The starting design is a 92-residue minibinder that lays its first two helices against a largely helical face of the fatty acid metabolism regulator protein.

Target sequence: MSKGENTRNYIIKKSAELFNQRGYAGSSLSDITEATGIKRGGIYRHFACKDEIALEAYDYAVGIVNEKFTEAVSEQQSAIDKILALFKVYEQVVENPPFIGGCPVLNTAIESDDTHPELRKKAQQSIERMLQYIKGILYQGIQNGELKPNIDTDALATFIFSTLEGGIMLSKLEGNNRHMQFNIENISKYLEQFSS

Starting binder sequence: SDLQALKNEYQYYVFQAAYIGEALYQPILKGNGKLITLEDVLKKVEAFIDKLKDRISSDDSDLDDDDREELRELLEQAEELREKIKEEIREQ

The predicted pose of the binder on its target:
Amino acid sequence: MSKGENTRNYIIKKSAELFNQRGYAGSSLSDITEATGIKRGGIYRHFACKDEIALEAYDYAVGIVNEKFTEAVSEQQSAIDKILALFKVYEQVVENPPFIGGCPVLNTAIESDDTHPELRKKAQQSIERMLQYIKGILYQGIQNGELKPNIDTDALATFIFSTLEGGIMLSKLEGNNRHMQFNIENISKYLEQFSS
Amino acid sequence: SDLQALKNEYQYYVFQAAYIGEALYQPILKGNGKLITLEDVLKKVEAFIDKLKDRISSDDSDLDDDDREELRELLEQAEELREKIKEEIREQ
């Protein structure tokens, strides 16, 4: 990997960490230069504007979280345990989030709703991919005989995803993981009704 | 319902065909611990098509005309998926 490619990736990484903690609108190009130690001219060698950085930083942050989901899911055998593994990635979201600042999809969706069409579009695509991922786990469970075959998978996936994001939001806001723990316990019990 | 179960099975094959090449989805695509191929999915879809045809032609009194029409629609969708998968295999 060339020296310029390493520098570009470093800018993306540091910007992703900055944006996921302070928001896109709350972070300036000067904040990026401070976070990276790279002058404006060096930033502009790689990127035309802050918006370009923000789009690639979003993809980087989501990519890190998706890798942790994949790792956690791969360690599990049953469909229900795979669903619970998604929650467990965020079990200690206050002190040990999978990416600094919490869920980049949630943070970006809420901020960009009013202000950034391209980031909003990326967040929408990420949500759709995550809903498909959850439904894929449910389909596998159904096919393997673990889950009842007539589940409304759209409805269940929506509830699972909403419960995950709600737990993240409440726990971060309170500074305490207890709401995520409540959601893990309750989703585990709720999913039992769908076992074959 | 029985119809919802068949729709879920169809959606599983759509999911497998759509994501078979994506590393993030591999933990939920594998069958029996082995990598699944488009040829594996095609075989399942062909068996599923036969299952739908048998279901449509059955004398099951629990199926009304609306149920049979929904099954025919699902059969058409499964046949379209079969052809899409065959095309993807040919392009590999």

Every structure here is modelled, and every verdict on binding is a prediction drawn from those models rather than a measurement.

At the start of binder helix 1, Gln4 and Ala5 rest on a target loop, at Asn150 and Pro149 respectively. The binder's Asn8 lies against target Ile142 and hydrogen bonds to that loop's backbone at Pro149 and Ile151. Further along, binder Gln11, Tyr12 and Phe15 gather around target Tyr139, and binder Tyr19 meets target Gln132. Helix 2 sets Leu24 against target Asn66, Pro27 against target Thr70 and Ser74, and both Tyr25 and Ile28 against target Tyr133. In the binder loop that follows, the backbone of Lys30 hydrogen bonds to target Gln140.

## Trial 1: Position 61

The first substitution is Ser61→Leu, and predicted affinity for the target is maintained. This binder loop position makes no lasting contact with the target as either serine or leucine, so the added hydrophobic surface apparently has nothing to bind. The starting design remains the best design so far.

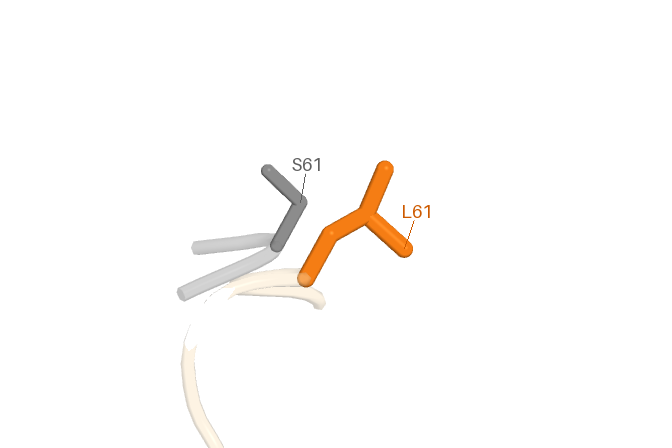
Ser61→Leu, with the old side chain gray and the new one orange; target residues, blue in close-ups, are too distant to appear here. The close-ups each come from a single predicted structure, whose polar contacts are dashed; the text follows the consensus of the predictions, so the two can differ.

## Trial 2: Positions 11 and 13

Incorporating Gln11→Val/Tyr13→Leu is expected to reduce affinity sharply. In helix 1, Gln11 lies against target Tyr139, while Tyr13 only grazes target Gln143. The variant cannot be placed reliably on the target. A short, branched valine may reach poorly and suit the helix less well, or the ring at 13 may support the binder's fold, but the pair does not separate these possibilities. Neither is kept.

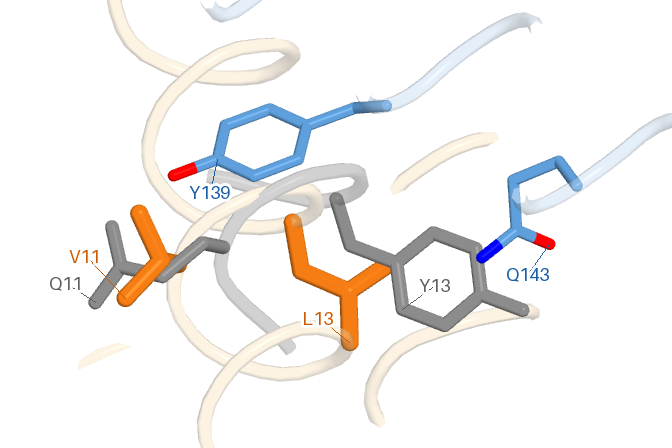
Gln11→Val/Tyr13→Leu beside target Tyr139 and Gln143.

## Trial 3: Positions 15 and 29

Phe15→Asp/Leu29→Trp greatly weakens predicted binding. Phe15 in helix 1 covers target Gly136 and Tyr139, whereas Leu29 in helix 2 just brushes target Gln140. No convincing complex emerges for the variant. Glycine leaves a flat patch on a helix that a ring covers well and a carboxylate poorly, so the aspartate is a plausible culprit, though the bulky tryptophan could also contribute. Both are discarded.

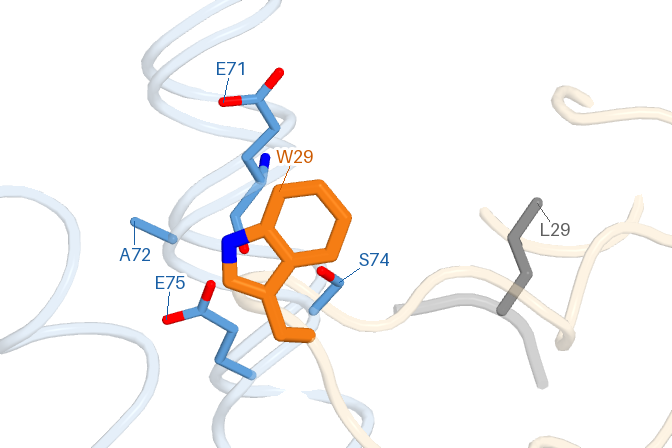
Leu29→Trp laid onto the earlier design's pose, with target Glu71, Ala72, Ser74 and Glu75.

## Trial 4: Positions 5 and 30

The Ala5→Gly/Lys30→Asn variant is predicted to bind less tightly than the best design so far. Originally Ala5 touches target Pro149 and Lys30 bonds through its backbone to target Gln140; afterwards the binder's placement is uncertain. Glycine removes the contacting methyl group and tends to loosen a helix, which could explain the loss, although its effect is not isolated. The pair is dropped.

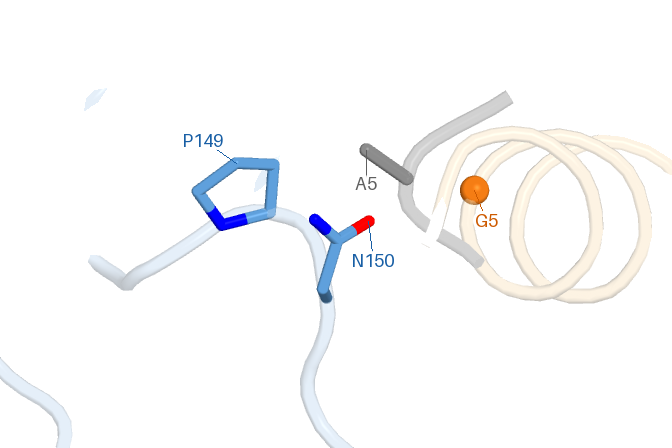
Ala5→Gly next to target Pro149 and Asn150.

## Trial 5: Positions 9 and 13

With Glu9→Phe/Tyr13→Phe, the binder likely ranks alongside the best design so far in predicted affinity. Glu9 hardly reaches target Gln143, while phenylalanine settles against both that residue and target Ile142. Position 13 keeps its glancing contact without the hydroxyl. The extra packing along helix 1 brings no evident net benefit, and neither substitution is retained.

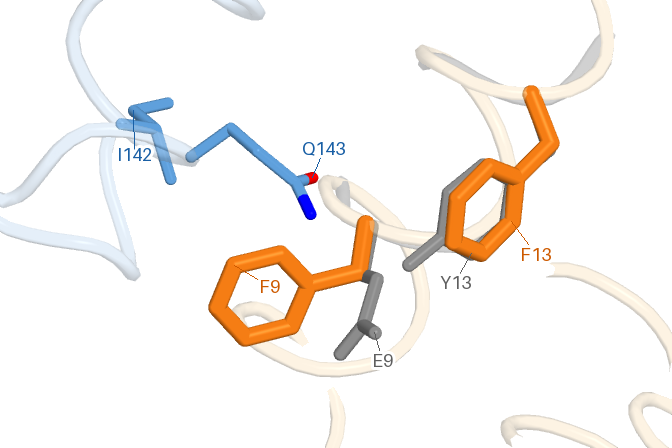
Glu9→Phe/Tyr13→Phe with target Ile142 and Gln143.

## Trial 6: Positions 13 and 30

Next comes Tyr13→Phe/Lys30→Glu, and computed affinity holds about level. Phe13 has no persistent contact here, but the tyrosine had little to lose. Glu30 preserves the hydrogen bond to target Gln140 despite the reversed charge, presumably because the bond uses the binder's backbone. The starting design stays in place.

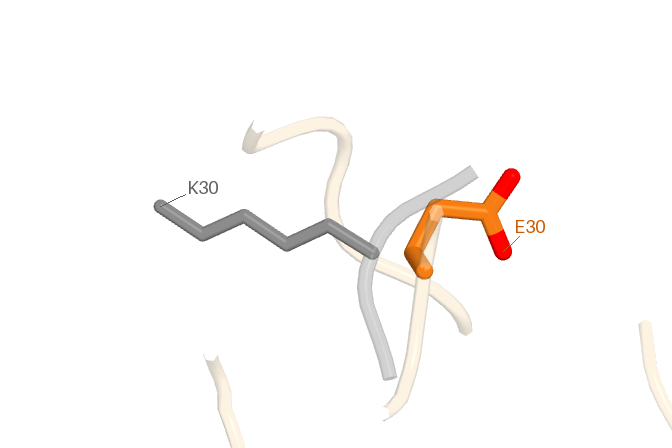
Lys30→Glu, with no target residue near enough to draw.

## Trial 7: Positions 24 and 25

Incorporating Leu24→Arg/Tyr25→Trp is expected to leave affinity much the same. Arg24 still lies against target Asn66, but loses the backbone hydrogen bond to target Thr70 and brings a like charge near target Arg129. Trp25 gives up the tyrosine's bond to the backbone of that arginine, keeps target Tyr133 and adds target Gln132. Binder Tyr12 and Pro27 also lose their packing with target Gln140 and Thr70, respectively. The broader ring may offset these losses, but the pair is not carried forward.

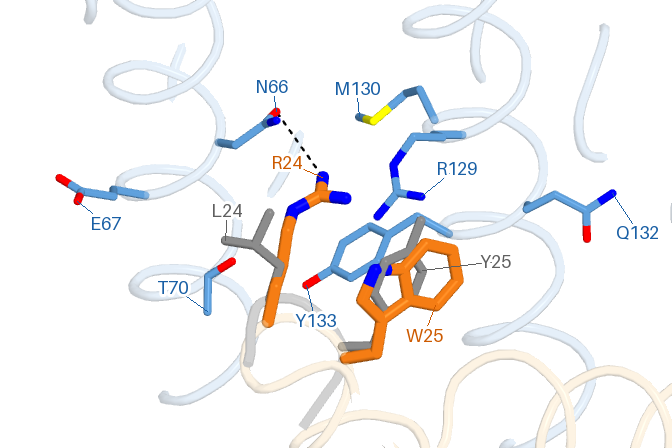
Leu24→Arg/Tyr25→Trp among target residues including Asn66, Thr70, Arg129, Gln132 and Tyr133.

## Trial 8: Position 29

Leu29→Lys severely weakens modelled binding. The leucine only skims target Gln140, yet lysine leaves the binder without a dependable docking position. Direct contacts do not explain so large an effect. Perhaps leucine helps hold helix 2 in place within the binder, which would also fit the poor result of the variant containing Trp29. Leucine stays.

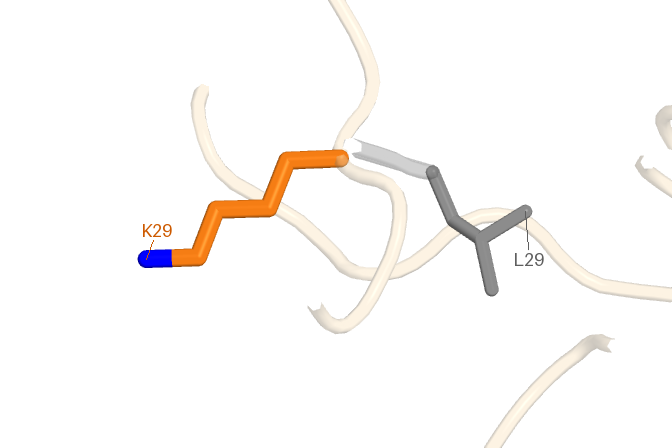
Leu29→Lys laid onto the earlier design's pose, with no target residue close enough to show.

## Trial 9: Position 25

Taken alone, Tyr25→Gln is predicted to make the binder hold far less tightly than the best design so far. The tyrosine lies against target Tyr133 and hydrogen bonds to the backbone of target Arg129; with glutamine, no trustworthy arrangement is found. Since the variant with tryptophan held level without that bond, the aromatic surface seems the more important feature. The substitution is rejected.

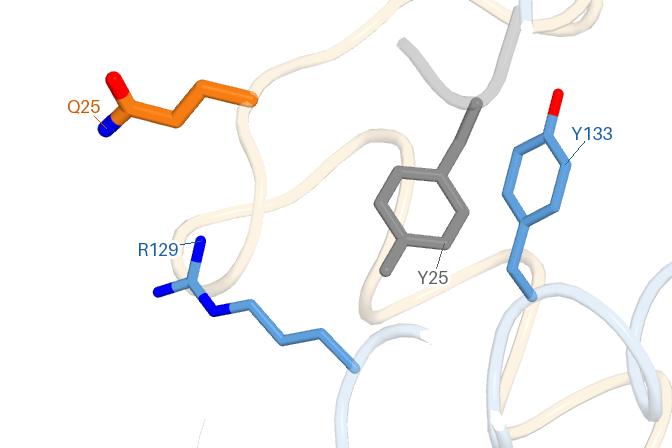
Tyr25→Gln laid onto the earlier design's pose, beside target Arg129 and Tyr133.

## Trial 10: Positions 24 and 25

With Leu24→Ile/Tyr25→Ile, the binder likely ranks below the best design so far in computed affinity. Its position is too uncertain to tell whether the contacts with target Asn66, Thr70, Arg129 and Tyr133 survive. Isoleucine is hydrophobic but offers no flat ring, and adjacent beta-branched residues may also strain helix 2. Both original residues remain.

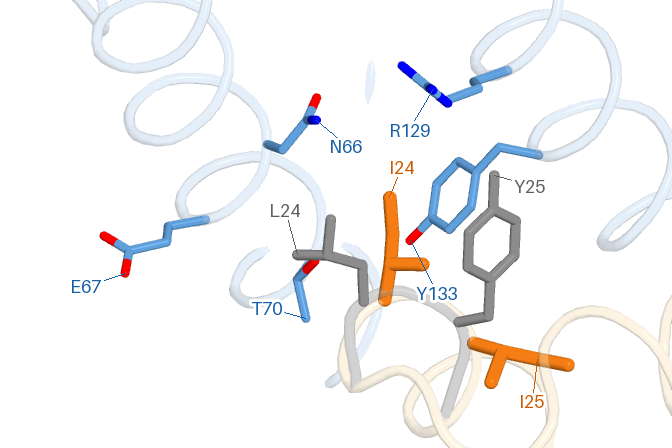
Leu24→Ile/Tyr25→Ile with target Asn66, Glu67, Thr70, Arg129 and Tyr133.

## Trial 11: Positions 27 and 30

For Pro27→Gln/Lys30→Ser, predicted affinity is essentially maintained. Gln27 keeps the contact with target Ser74, lets go of target Thr70, and makes a backbone hydrogen bond to target Gln140 in place of one to target Lys82. Binder Tyr12 no longer rests on target Gln140, but Ser30 retains its backbone bond there, again suggesting that the side chain at 30 matters little. Neither substitution is adopted.

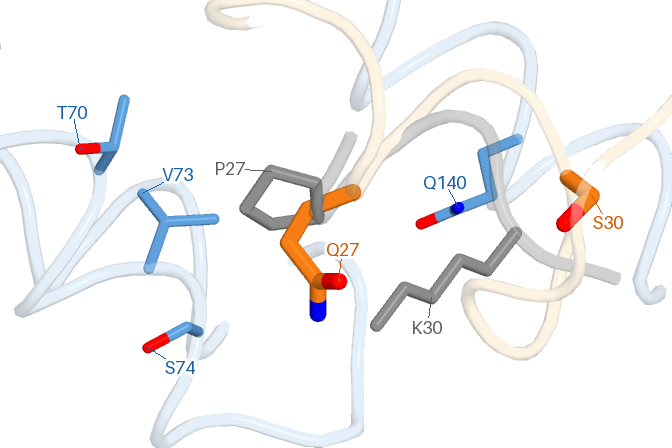
Pro27→Gln/Lys30→Ser near target Thr70, Val73, Ser74 and Gln140.

## Trial 12: Position 23

Incorporating Ala23→His is not expected to alter affinity appreciably. The alanine in helix 2 grazes target Thr70, and histidine adds only a similarly light touch on target Glu67, as one might expect at the rim of an interface. Binder Pro27 picks up target Val73 without a clear benefit. The starting design is still the best design so far.

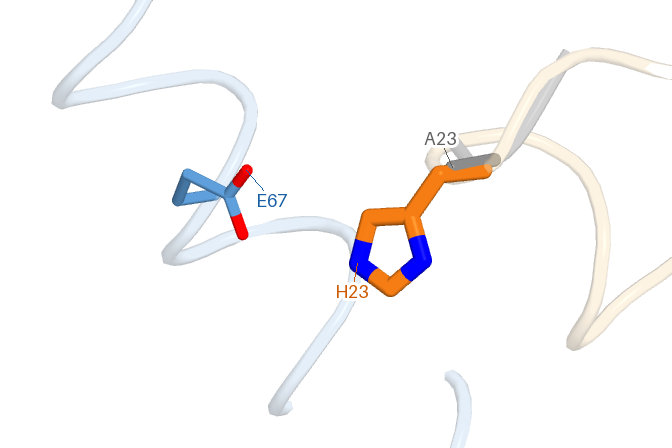
Ala23→His beside target Glu67.

## Trial 13: Position 31

Gly31→Val improves predicted binding. Neither residue makes a sustained target contact from this loop after helix 2. Binder Pro27 gains packing against target Val73, but it did so in the previous trial too, so the contacts alone do not account for the gain. Valine may restrict a flexible loop and steady the neighbouring interface. Val31 is carried forward.

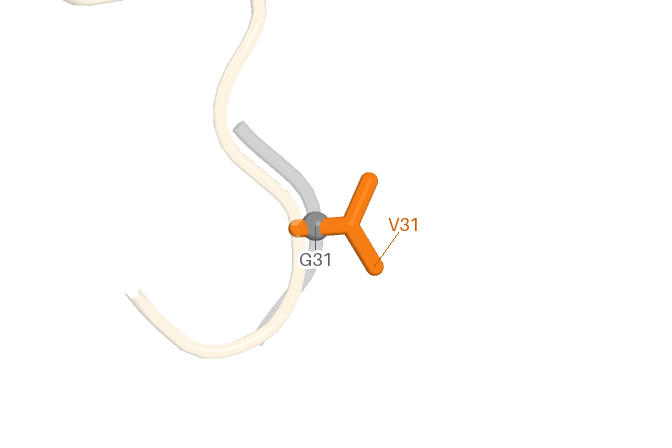
Gly31→Val, with no target residue within drawing range.

## Trial 14: Positions 4 and 11

The Gln4→Arg/Gln11→Met variant is predicted to bind more tightly than the best design so far. Arg4 keeps the contact with target Asn150 and reaches target Asp152 to form a salt bridge. Met11 lies on target Tyr139 as glutamine did, with a flexible, less polar side chain well suited to an aromatic face. Either substitution could supply the gain, and both join Val31.

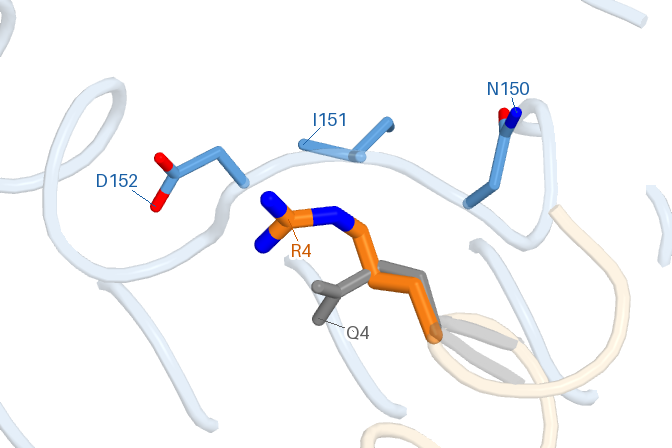
Gln4→Arg with target Asn150, Ile151 and Asp152.

## Trial 15: Positions 27 and 64

With Pro27→Glu/Asp64→Ser, the binder likely ranks above the best design so far in modelled affinity. Glu27 retains only target Ser74, giving up the proline's contacts with target Thr70, Val73 and Lys82. Binder Leu24 loses its backbone bond to target Thr70, while binder Tyr25 gains packing on target Gln132. Loop position 64 has no stable target contact before or after. These changes do not readily explain the improvement. Removing proline might relax helix 2, but the earlier variant with Gln27 only held level, and Ser64 may contribute. Both are kept.

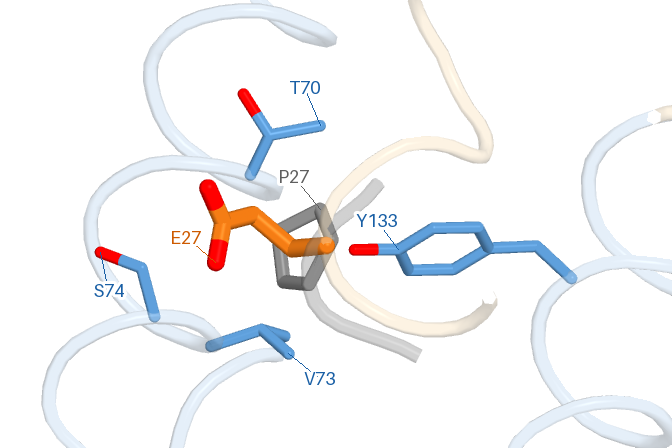
Pro27→Glu alongside target Thr70, Val73, Ser74 and Tyr133.

## Trial 16: Positions 26 and 32

The substitutions here are Gln26→Lys/Asn32→Val, and predicted affinity worsens greatly. Neither Gln26 in helix 2 nor Asn32 in the following loop consistently touches the target, yet the variant has no well-defined placement. The cause may be indirect, perhaps a change in the loop's shape, since asparagine adopts backbone conformations that valine resists. The pair is set aside.

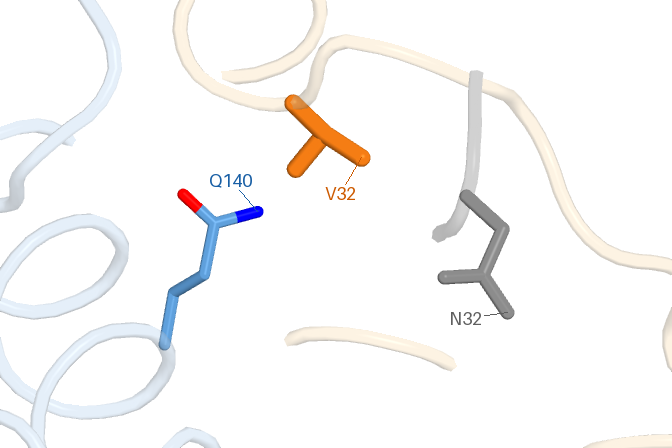
Asn32→Val laid onto the earlier design's pose, near target Gln140.

## Trial 17: Positions 24 and 32

Incorporating Leu24→Arg/Asn32→Val is expected to reduce affinity steeply. Leu24 rests on target Asn66 and Tyr133, whereas arginine finds no steady partner. Position 32, previously unengaged, now puts valine on target Tyr133, Gly136 and Ile137, the patch that binder Ile28 covers in the best design so far. Binder Tyr19 and Tyr25 lose target Gln132, and the latter also loses its bond to target Arg129. This looks like a shift to a poorer docking arrangement. Suspicion falls on Val32, shared with the previous trial, but it is never tested alone. Neither substitution is kept.

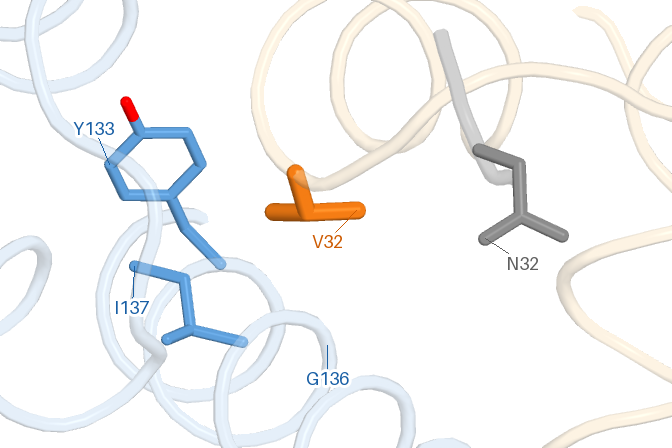
Asn32→Val with the old binder laid onto the new pose, against target Tyr133, Gly136 and Ile137.

## What the target wants from a binder

The best design overall comes from trial 15. It carries Gln4→Arg/Gln11→Met/Pro27→Glu/Gly31→Val/Asp64→Ser, has a confidently modelled interface, and is predicted to bind far better than the starting design.

Final binder sequence: SDLRALKNEYMYYVFQAAYIGEALYQEILKVNGKLITLEDVLKKVEAFIDKLKDRISSDDSDLSDDDREELRELLEQAEELREKIKEEIREQ

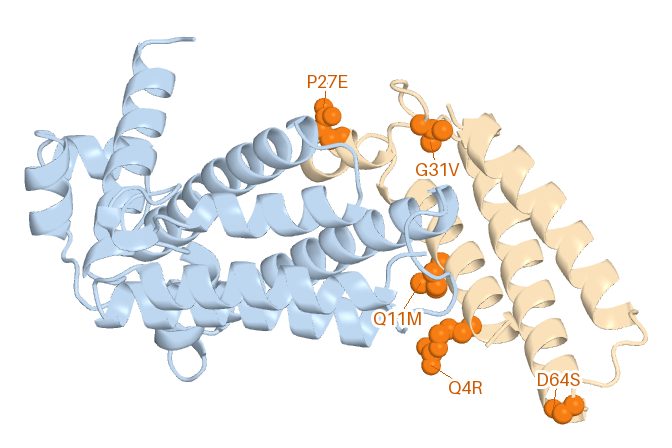
The whole final complex, with the target pale blue, the binder pale orange and the side chains that differ from the start as orange spheres.

Along binder helix 1, the predictions favor polar contacts at the target loop and broad packing on the adjoining target helix. Arg4 pairs with target Asp152, Ala5 touches target Pro149, and Asn8 bonds to the loop's backbone. Met11 and the rings of Tyr12 and Phe15 surround target Tyr139, with Tyr19 on target Gln132. The case for binder positions 8, 12 and 19 rests on modelled contacts alone, as does that for binder Glu22, which forms a salt bridge with target Arg129 in the final complex.

On helix 2, they favor an aromatic residue at 25, joined by hydrophobic Leu24 and Ile28 around target Tyr133. Leucine is preferred at binder position 29 and valine at 31, although neither has much direct contact. Position 30 binds through its backbone and accepts lysine, glutamate or serine, while Glu27 and Ser64 are supported only as a pair.

The predictions argue most clearly against glutamine at binder position 25 and lysine at 29. Paired substitutions also advise caution with glycine at 5, valine at 11 or 32, aspartate at 15, and loss of the ring at 13. Added contact at the rim does not by itself raise predicted affinity, and a residue that scarcely meets the target is not necessarily free to change.